Antibody Fv variants against a HIRAN domain-containing protein

The starting design was an antibody Fv set against a loop-rich face of a HIRAN domain-containing protein from the Terrabacteria group, which it reached with all three heavy-chain CDRs, CDR-L1 and CDR-L3. The structures and binding effects here are computed best guesses, and none was measured.

Target sequence: MANTASSICVVEETTVAGTRHVPGVAEMAEGYAKGERFSLVRDAANRFDPWAVEVRDGQDRRIGYVSCECNEFVGRLLDGGKSVEGRLTSREQVGAWCRLVMEVHLND

Starting design: VH: QVQLVQSGAEVKKPGASVKVSCKASGYSFNYYATNWVRQAPGQGLEWMGDILPIMDYIQYDKKFQGRVTMTRDTSISTAYMELSRLRSDDTAVYYCARGGSSSSPDGDLAVWGQGTTVTVSS VL: DIQMTQSPSFLSASVGDRVTITCRASQGIRNYLAWYQQKPEKAPKRLIYAADDLSSGVPSRFSGSGSGTEFTLTISSLQPEDFATYYCQQDYDTPLTFGQGTKLEIK

Predicted complex (target, then binder):
Amino acid sequence: MANTASSICVVEETTVAGTRHVPGVAEMAEGYAKGERFSLVRDAANRFDPWAVEVRDGQDRRIGYVSCECNEFVGRLLDGGKSVEGRLTSREQVGAWCRLVMEVHLND
Amino acid sequence: QVQLVQSGAEVKKPGASVKVSCKASGYSFNYYATNWVRQAPGQGLEWMGDILPIMDYIQYDKKFQGRVTMTRDTSISTAYMELSRLRSDDTAVYYCARGGSSSSPDGDLAVWGQGTTVTVSS
Amino acid sequence: DIQMTQSPSFLSASVGDRVTITCRASQGIRNYLAWYQQKPEKAPKRLIYAADDLSSGVPSRFSGSGSGTEFTLTISSLQPEDFATYYCQQDYDTPLTFGQGTKLEIK
Repeated sequence: MANTASSICVVEETTVAGTRHVPGVAEMAEGYAKGERFSLVRDAANRFDPWAVEVRDGQDRRIGYVSCECNEFVGRLLDGGKSVEGRLTSREQVGAWCRLVMEVHLND
Repeated sequence: QVQLVQSGAEVKKPGASVKVSCKASGYSFNYYATNWVRQAPGQGLEWMGDILPIMDYIQYDKKFQGRVTMTRDTSISTAYMELSRLRSDDTAVYYCARGGSSSSPDGDLAVWGQGTTVTVSS
Repeated sequence: DIQMTQSPSFLSASVGDRVTITCRASQGIRNYLAWYQQKPEKAPKRLIYAADDLSSGVPSRFSGSGSGTEFTLTISSLQPEDFATYYCQQDYDTPLTFGQGTKLEIK
């Protein structure tokens, strides 16, 4: 339940893209609890995708990207000055890497 | 109409290098890892490594470390695999393959190129 | 590295038969296992992923089961187009590794 400053879940389920290619991600993720807050950082200068949105943990480490299936939507919210964040819903260590599933929330 | 189309067959002498291309279409190339897998005649499948453009990260199987180089040209959605110091036991069909989901960490290989035959003989 | 061992290596069967191929991993891989069909001079085609999820367009006579270290591919009623080589593959950890294959031939 959000506090008096409400938030809206605008993406109910998305897997953080590229975590299999983040060195040390399994060790980083050992400290994440359900509901861990992720910063979503617009990377408008990204040479691979103009809609790239980085996913960063509470120590400002890049742990992947918002999925290309929804990153334009999230990017447009961020470009419009909205407060948008990820919230971890599932963490699964798989070999040397980690599967991270999150919600995307629009805050007031 | 997700598709991977590879360059044509190559015949090489021992000691040479080969560079195989893999052109992707129908999906967001930069968000999927492109995997390289080879198959010697009458043999099984052998993973060589992968490259994921958005993360700018490459993994090689240790068996090929030092001889394989994987690159990409994102402007034409094309991945490349180059194998150097070729030997006769590098004769194989070389495949590129894409995982099942851009967001999934799963390395199941949902889409395959048609394969490129590389023959190494003196 | 995670070794994948298939059995049998060769299988001779008739159209209409029920066929079972098994795959064993050298360590627990949960459900991170895929099955592929490969016909001569063709690229492999993914049949099953996540141990038991059927790929789009694959006939329902194919099914997968198992978790942990032991997995099974079943063809419930063999058809002429099913004569091929079958591979399992783990995607739990890198390097990604395949079983040695099971060649299914017509009896």

Numbering is sequential along each chain. CDR-H1 lay on target F48, D49 and C68, while CDR-H2 covered target H21 and Y65. CDR-H3 and CDR-L3 met at target R20, and the light chain ran along target E92 to A96. Each step modified the incumbent, the best design so far.

Step 1 tried heavy-chain Y31→T + Q59→N; predicted binding dropped sharply. Y31 had hydrogen-bonded to target D49 and N71 and rested on target C68, while Q59 had bonded to target H21. The shorter replacements probably fell short, but the variant could not be placed reliably, and neither substitution could be singled out.

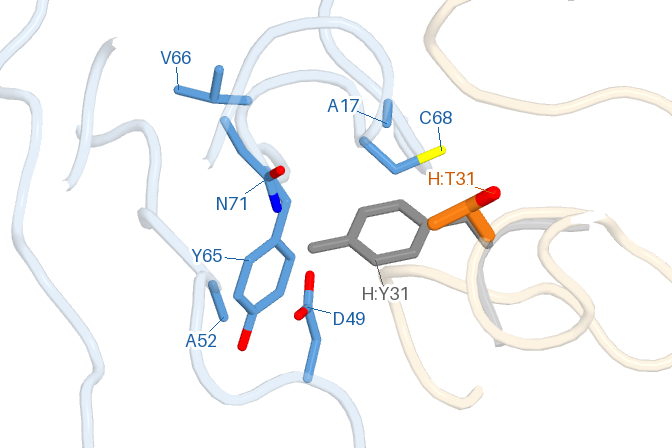
Heavy-chain Y31→T overlaid on the earlier pose, with the old side chain gray, the new one orange and target residues, including D49, C68 and N71, blue. Throughout, dashed lines are the polar contacts of just the one model drawn; the text counts only contacts that most of the models share.

In step 2, the expected effect of heavy-chain M55→S on affinity was severely detrimental. Methionine had nestled against target G18, H21, G64 and Y65, and with serine no dependable binding mode emerged. A small polar group presumably could not replace that long nonpolar side chain.

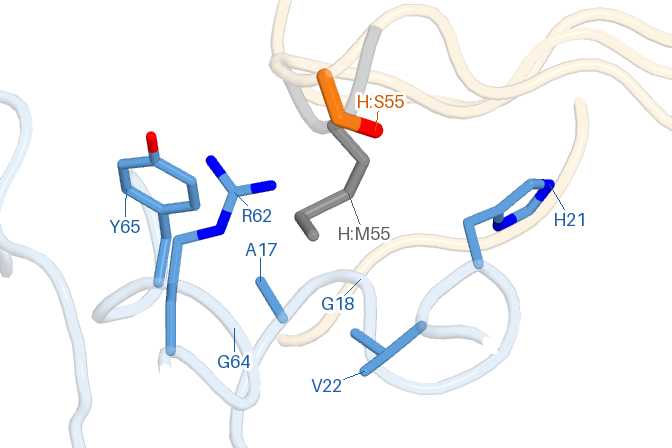
Heavy-chain M55→S overlaid on the earlier pose, near target G18, H21 and Y65.

Step 3, heavy-chain I54→G, seemed to disfavor the modelled complex relative to the incumbent. Isoleucine had leaned on target Y65, whereas glycine only grazed target F48 and D49. Heavy-chain M55 also lost contact with target H21 and G64, suggesting that I54 helped seat its neighbor.

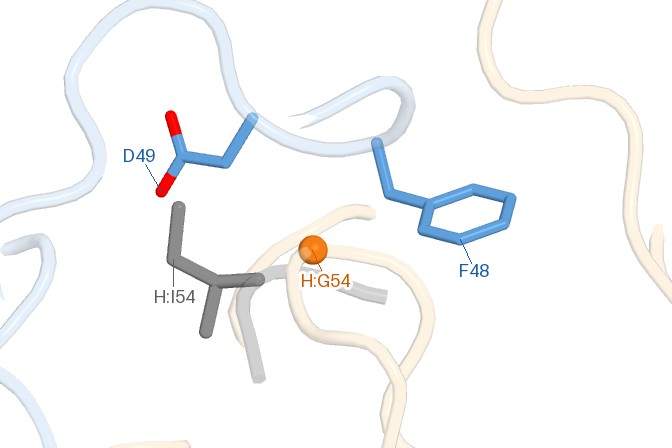
Heavy-chain I54→G near target F48 and D49, with the old binder overlaid on the new pose.

In step 4, light-chain Y92→I + D93→L was predicted to make the Fv a less potent binder. Y92 had covered target V94 and G95, and D93 had hydrogen-bonded to the backbone of target A96. The new placement was uncertain, but aliphatic side chains offer neither a flat ring nor a hydrogen-bond acceptor.

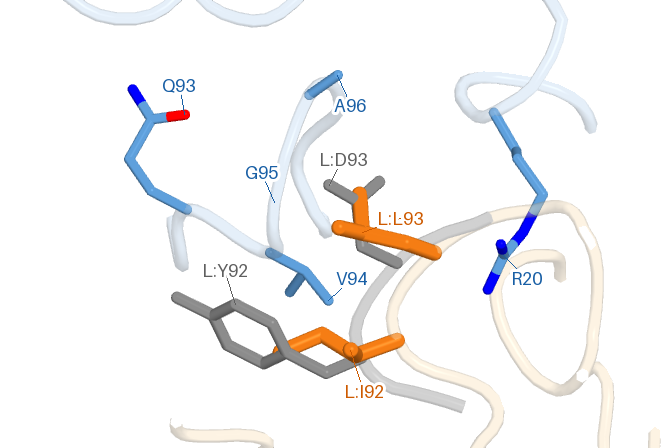
Light-chain Y92→I + D93→L beside target V94, G95 and A96.

The step 5 variant, heavy-chain S103→H + light-chain D93→V, was computed to engage the target less strongly than the incumbent. It replaced side chains that had hydrogen-bonded to target S67 and A96, respectively. Either loss might have mattered, and the structure was too uncertain to tell.

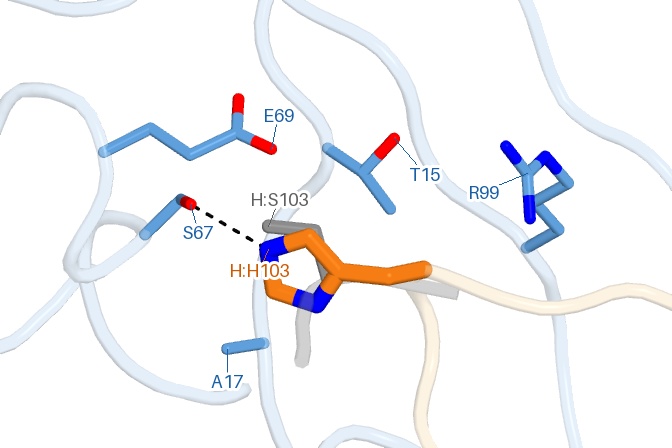
Heavy-chain S103→H near target T15 and S67.

With heavy-chain P53→L + S103→Y in step 6, the target was expected to find the Fv an essentially unchanged partner. Leucine lay against target F48 as proline had, though heavy-chain R72 lost its contact there. Tyrosine traded serine's hydrogen bond to target S67 for packing and left target T15, so the serine appeared replaceable. The starting design remained the incumbent.

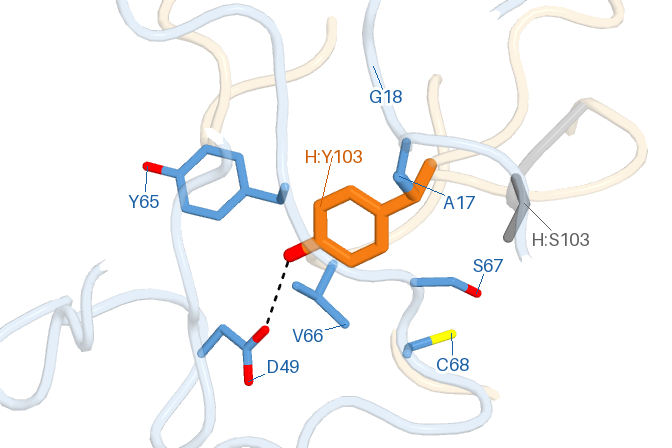
Heavy-chain S103→Y near target Y65, S67 and C68.

Step 7 tried light-chain R30→N; predicted binding rose, and the substitution was carried forward. Arginine had formed a salt bridge with target E92 and a hydrogen bond to the backbone of target Q93. Asparagine simply hydrogen-bonded to target E92, so the contacts did not explain the gain.

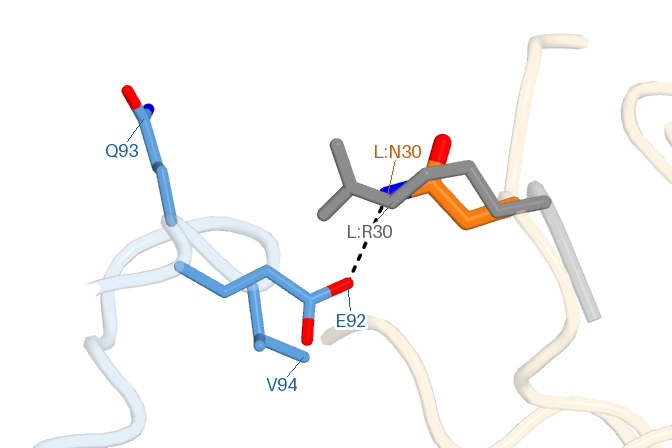
Light-chain R30→N beside target E92 and Q93.

For heavy-chain D50→Y + M55→S in step 8, the computed effect on affinity was strongly harmful. D50 had hydrogen-bonded to target H21, against which M55 also packed. No trustworthy arrangement emerged, and since M55→S had been damaging alone, the tyrosine's share was unclear.

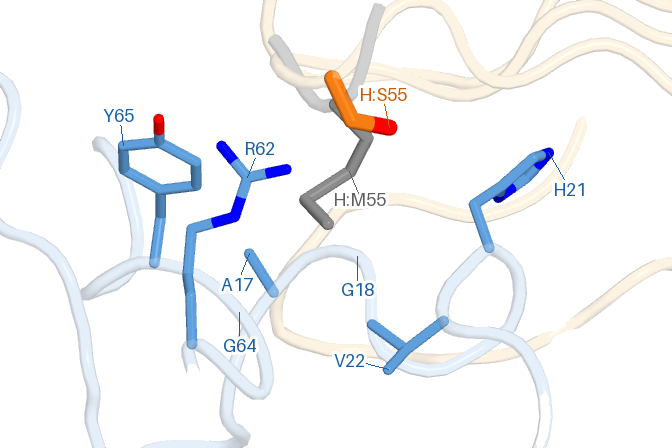
Heavy-chain M55→S superimposed on the earlier pose, beside target G18, H21 and Y65.

Step 9, heavy-chain Y31→I + light-chain Y92→Q, appeared in prediction to disfavor complex formation heavily. The heavy-chain tyrosine had bonded to target D49 and N71, and the light-chain one had covered target V94 and G95. Removing rings from both chains plausibly explained why the variant found no settled position.

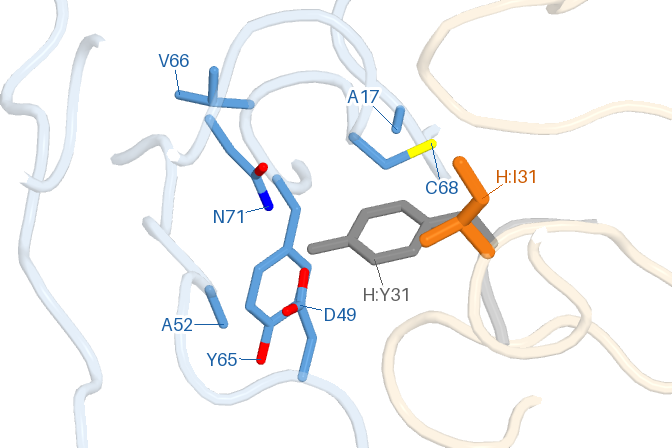
Heavy-chain Y31→I overlaid on the earlier pose, near target D49, C68 and N71.

In step 10, heavy-chain Q59→H + P105→G was predicted to render the Fv a more potent binder, and both joined the incumbent. Histidine rested on target H21 as glutamine had, and glycine kept proline's backbone hydrogen bond to target R20. Glycine may have relaxed the loop, but the unchanged contacts credited neither substitution.

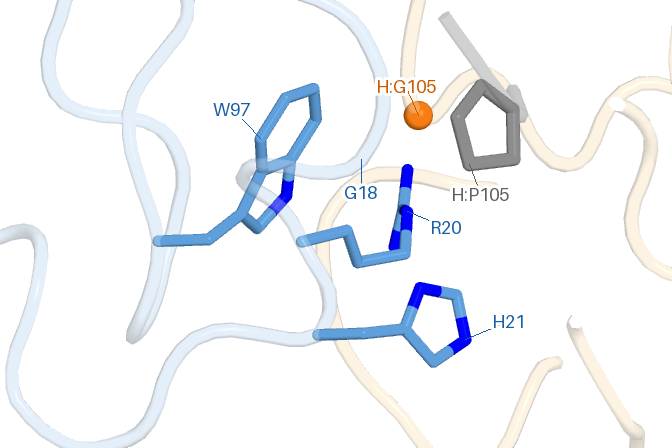
Heavy-chain P105→G near target R20 and W97.

The step 11 variant, heavy-chain N30→T + light-chain L96→Y, was modelled as engaging the target far more strongly and became the incumbent. Threonine preserved asparagine's packing on target F48 and its hydrogen bond to that residue's backbone. Leucine had scarcely reached target R20, whereas tyrosine both lay against it and hydrogen-bonded to it. A ring with a hydroxyl suits arginine's flat, polar end, making this a likely contributor, although neither substitution was tested alone.

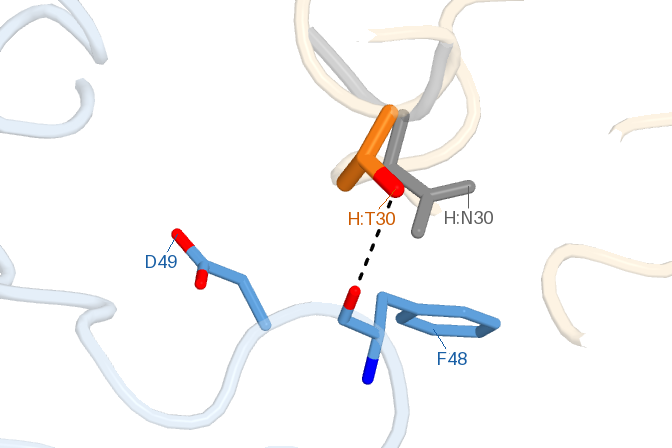
Heavy-chain N30→T beside target F48 and D49.

Given heavy-chain Y57→F + H59→Q in step 12, the target was expected to find the Fv about as tight a partner, and the incumbent stayed. Phenylalanine retained the contacts with target H21 and P23, suggesting that the hydroxyl was dispensable. Glutamine still touched target H21 but lacked the hydrogen bonds that histidine by then made to it and to the target R20 backbone. Light-chain Y96 also stopped packing against target R20. Why these losses cost so little was unclear.

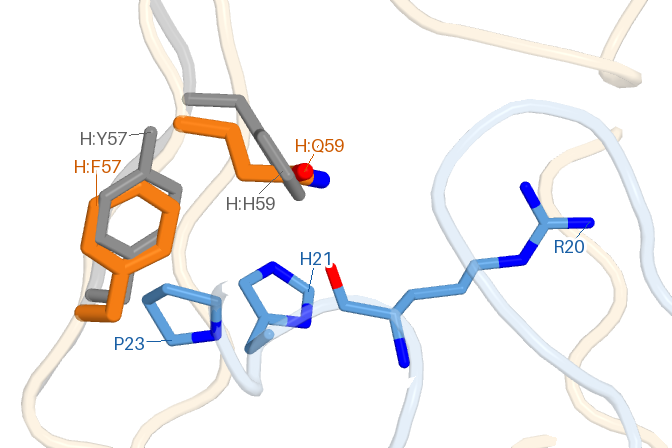
Heavy-chain Y57→F + H59→Q near target R20, H21 and P23.

Step 13 tried heavy-chain M55→R; computed binding fell steeply. Methionine's fit against target G18, H21 and Y65 gave way to an unreliable placement. Arginine has ample length, so its charge or bulkier tip was the likelier problem, perhaps aggravated by nearby target R62.

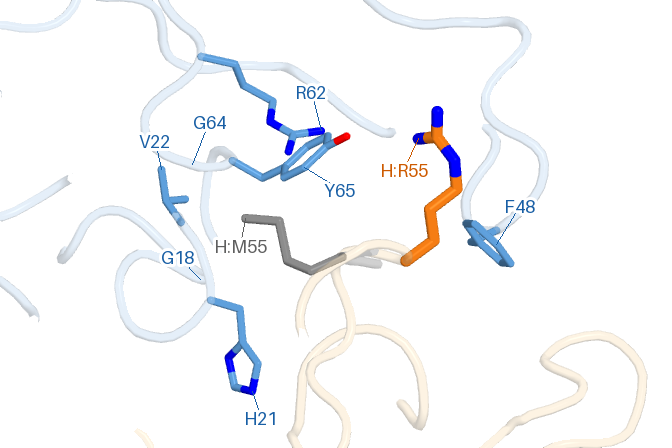
Heavy-chain M55→R overlaid on the earlier pose, near target H21, R62 and Y65.

In step 14, heavy-chain S104→D + G107→E had little expected effect on affinity and was not kept. Aspartate retained the backbone hydrogen bond to target R99, and glutamate packed against target R20, which glycine had only brushed. Light-chain Y32 gained contact with target W97, while heavy-chain S28 and M55 lost target C68 and G18, respectively. These changes may have cancelled out.

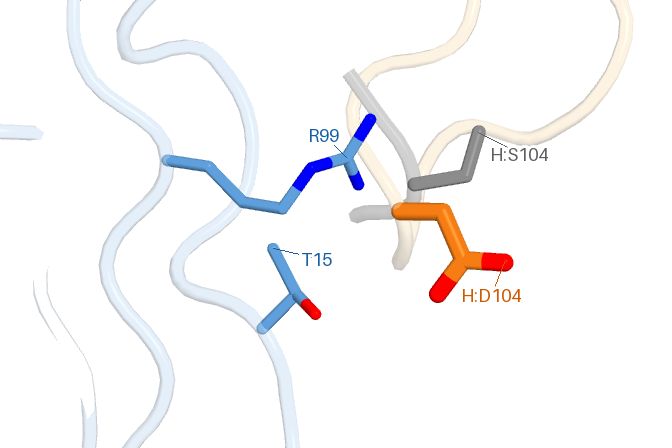
Heavy-chain S104→D near target T15 and R99.

Step 15, heavy-chain M55→D + light-chain N30→S, seemed to disfavor the modelled complex greatly. Aspartate exchanged methionine's packing for a salt bridge with target R62, and serine lost asparagine's hydrogen bond to target E92. The bonds from heavy-chain D50 to target H21 and heavy-chain S104 to target R99 also disappeared. The new charge pair apparently could not compensate.

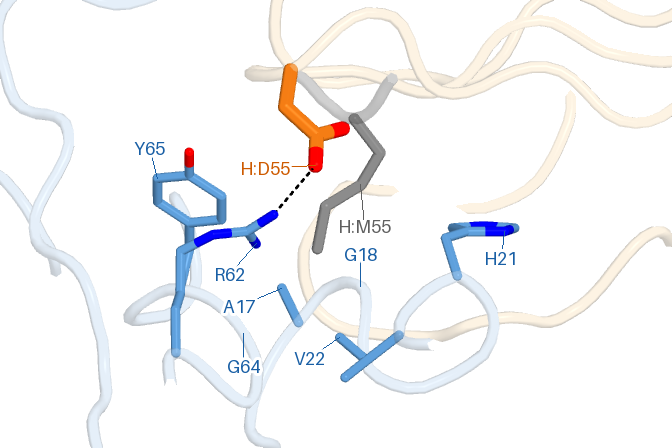
Heavy-chain M55→D near target H21, R62 and Y65.

In step 16, heavy-chain D50→Q + S102→M was predicted to leave the Fv a far less potent binder. Glutamine lost aspartate's hydrogen bond to target H21, while methionine reached target E69 from a previously marginal position. Heavy-chain D106 gained a salt bridge with target R20, but heavy-chain H59 lost its hydrogen bonds and heavy-chain Y57 left target P23. Disruption around target H21 probably outweighed the additions.

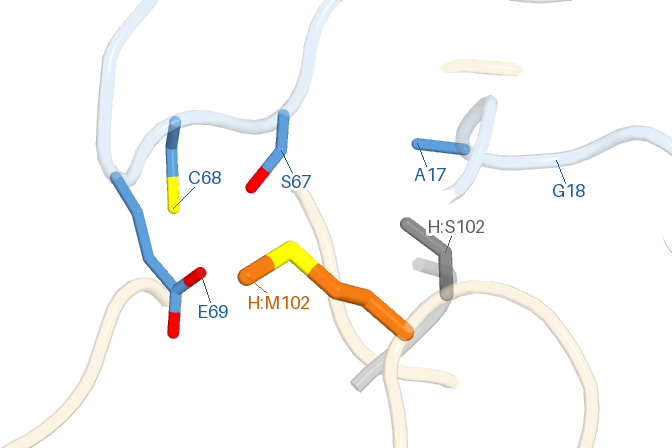
Heavy-chain S102→M near target A17, G18 and E69.

The step 17 variant, heavy-chain D50→N + M55→T, was computed to engage the target much less strongly than the incumbent. Both original residues had contacted target H21, and their replacements could not be located with confidence. Threonine was probably too short and polar, and losing aspartate's charge may have added to the cost.

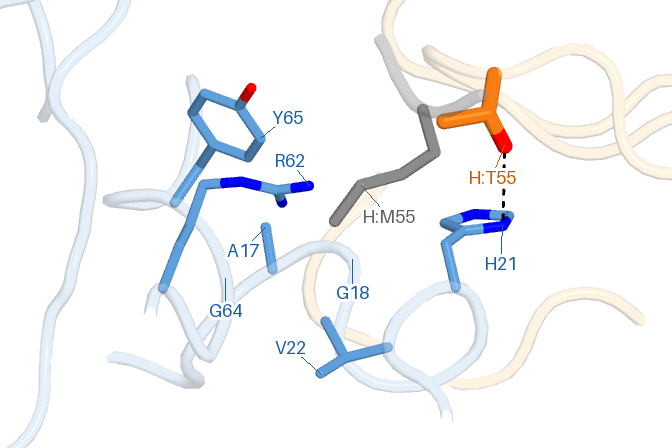
Heavy-chain M55→T overlaid on the earlier pose, near target G18, H21 and Y65.

The best design overall came from step 11 and ranked far above the start in predicted binding, with a confidently modelled interface. It carried heavy-chain N30→T + Q59→H + P105→G and light-chain R30→N + L96→Y.

Final design: VH: QVQLVQSGAEVKKPGASVKVSCKASGYSFTYYATNWVRQAPGQGLEWMGDILPIMDYIHYDKKFQGRVTMTRDTSISTAYMELSRLRSDDTAVYYCARGGSSSSGDGDLAVWGQGTTVTVSS VL: DIQMTQSPSFLSASVGDRVTITCRASQGINNYLAWYQQKPEKAPKRLIYAADDLSSGVPSRFSGSGSGTEFTLTISSLQPEDFATYYCQQDYDTPYTFGQGTKLEIK

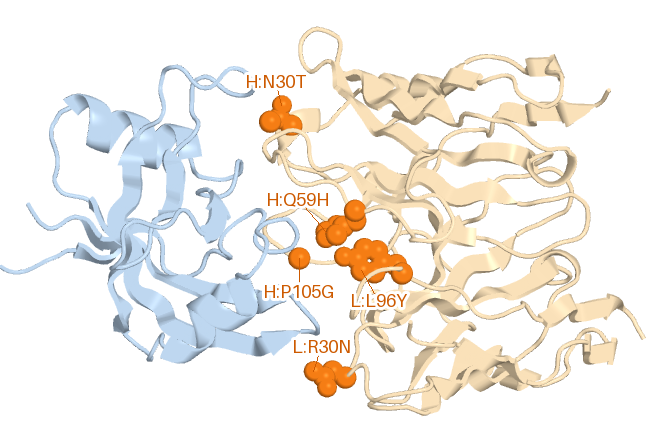
The final complex, with the target pale blue, the Fv pale orange and side chains that differ from the start as orange spheres.

The predictions favored nonpolar packing on the target's G18, H21 and Y65 patch, supplied by heavy-chain M55 with I54 beside it. Paired substitutions also suggested keeping an acid at heavy-chain 50 for target H21, tyrosine at heavy-chain 31 for target D49 and N71, and an aromatic ring and a hydrogen-bond acceptor at light-chain 92 and 93 for target V94 to A96. Asparagine was preferred over arginine at light-chain 30, opposite target E92. Light-chain Y96 on target R20 was favored together with heavy-chain T30 on target F48, as was heavy-chain H59 together with G105. Heavy-chain 53, 57, 103, 104 and 107 tolerated some change. The clearest things to avoid were small polar or charged residues at heavy-chain 55, glycine at heavy-chain 54, and new salt bridges gained at the expense of the fit around target H21.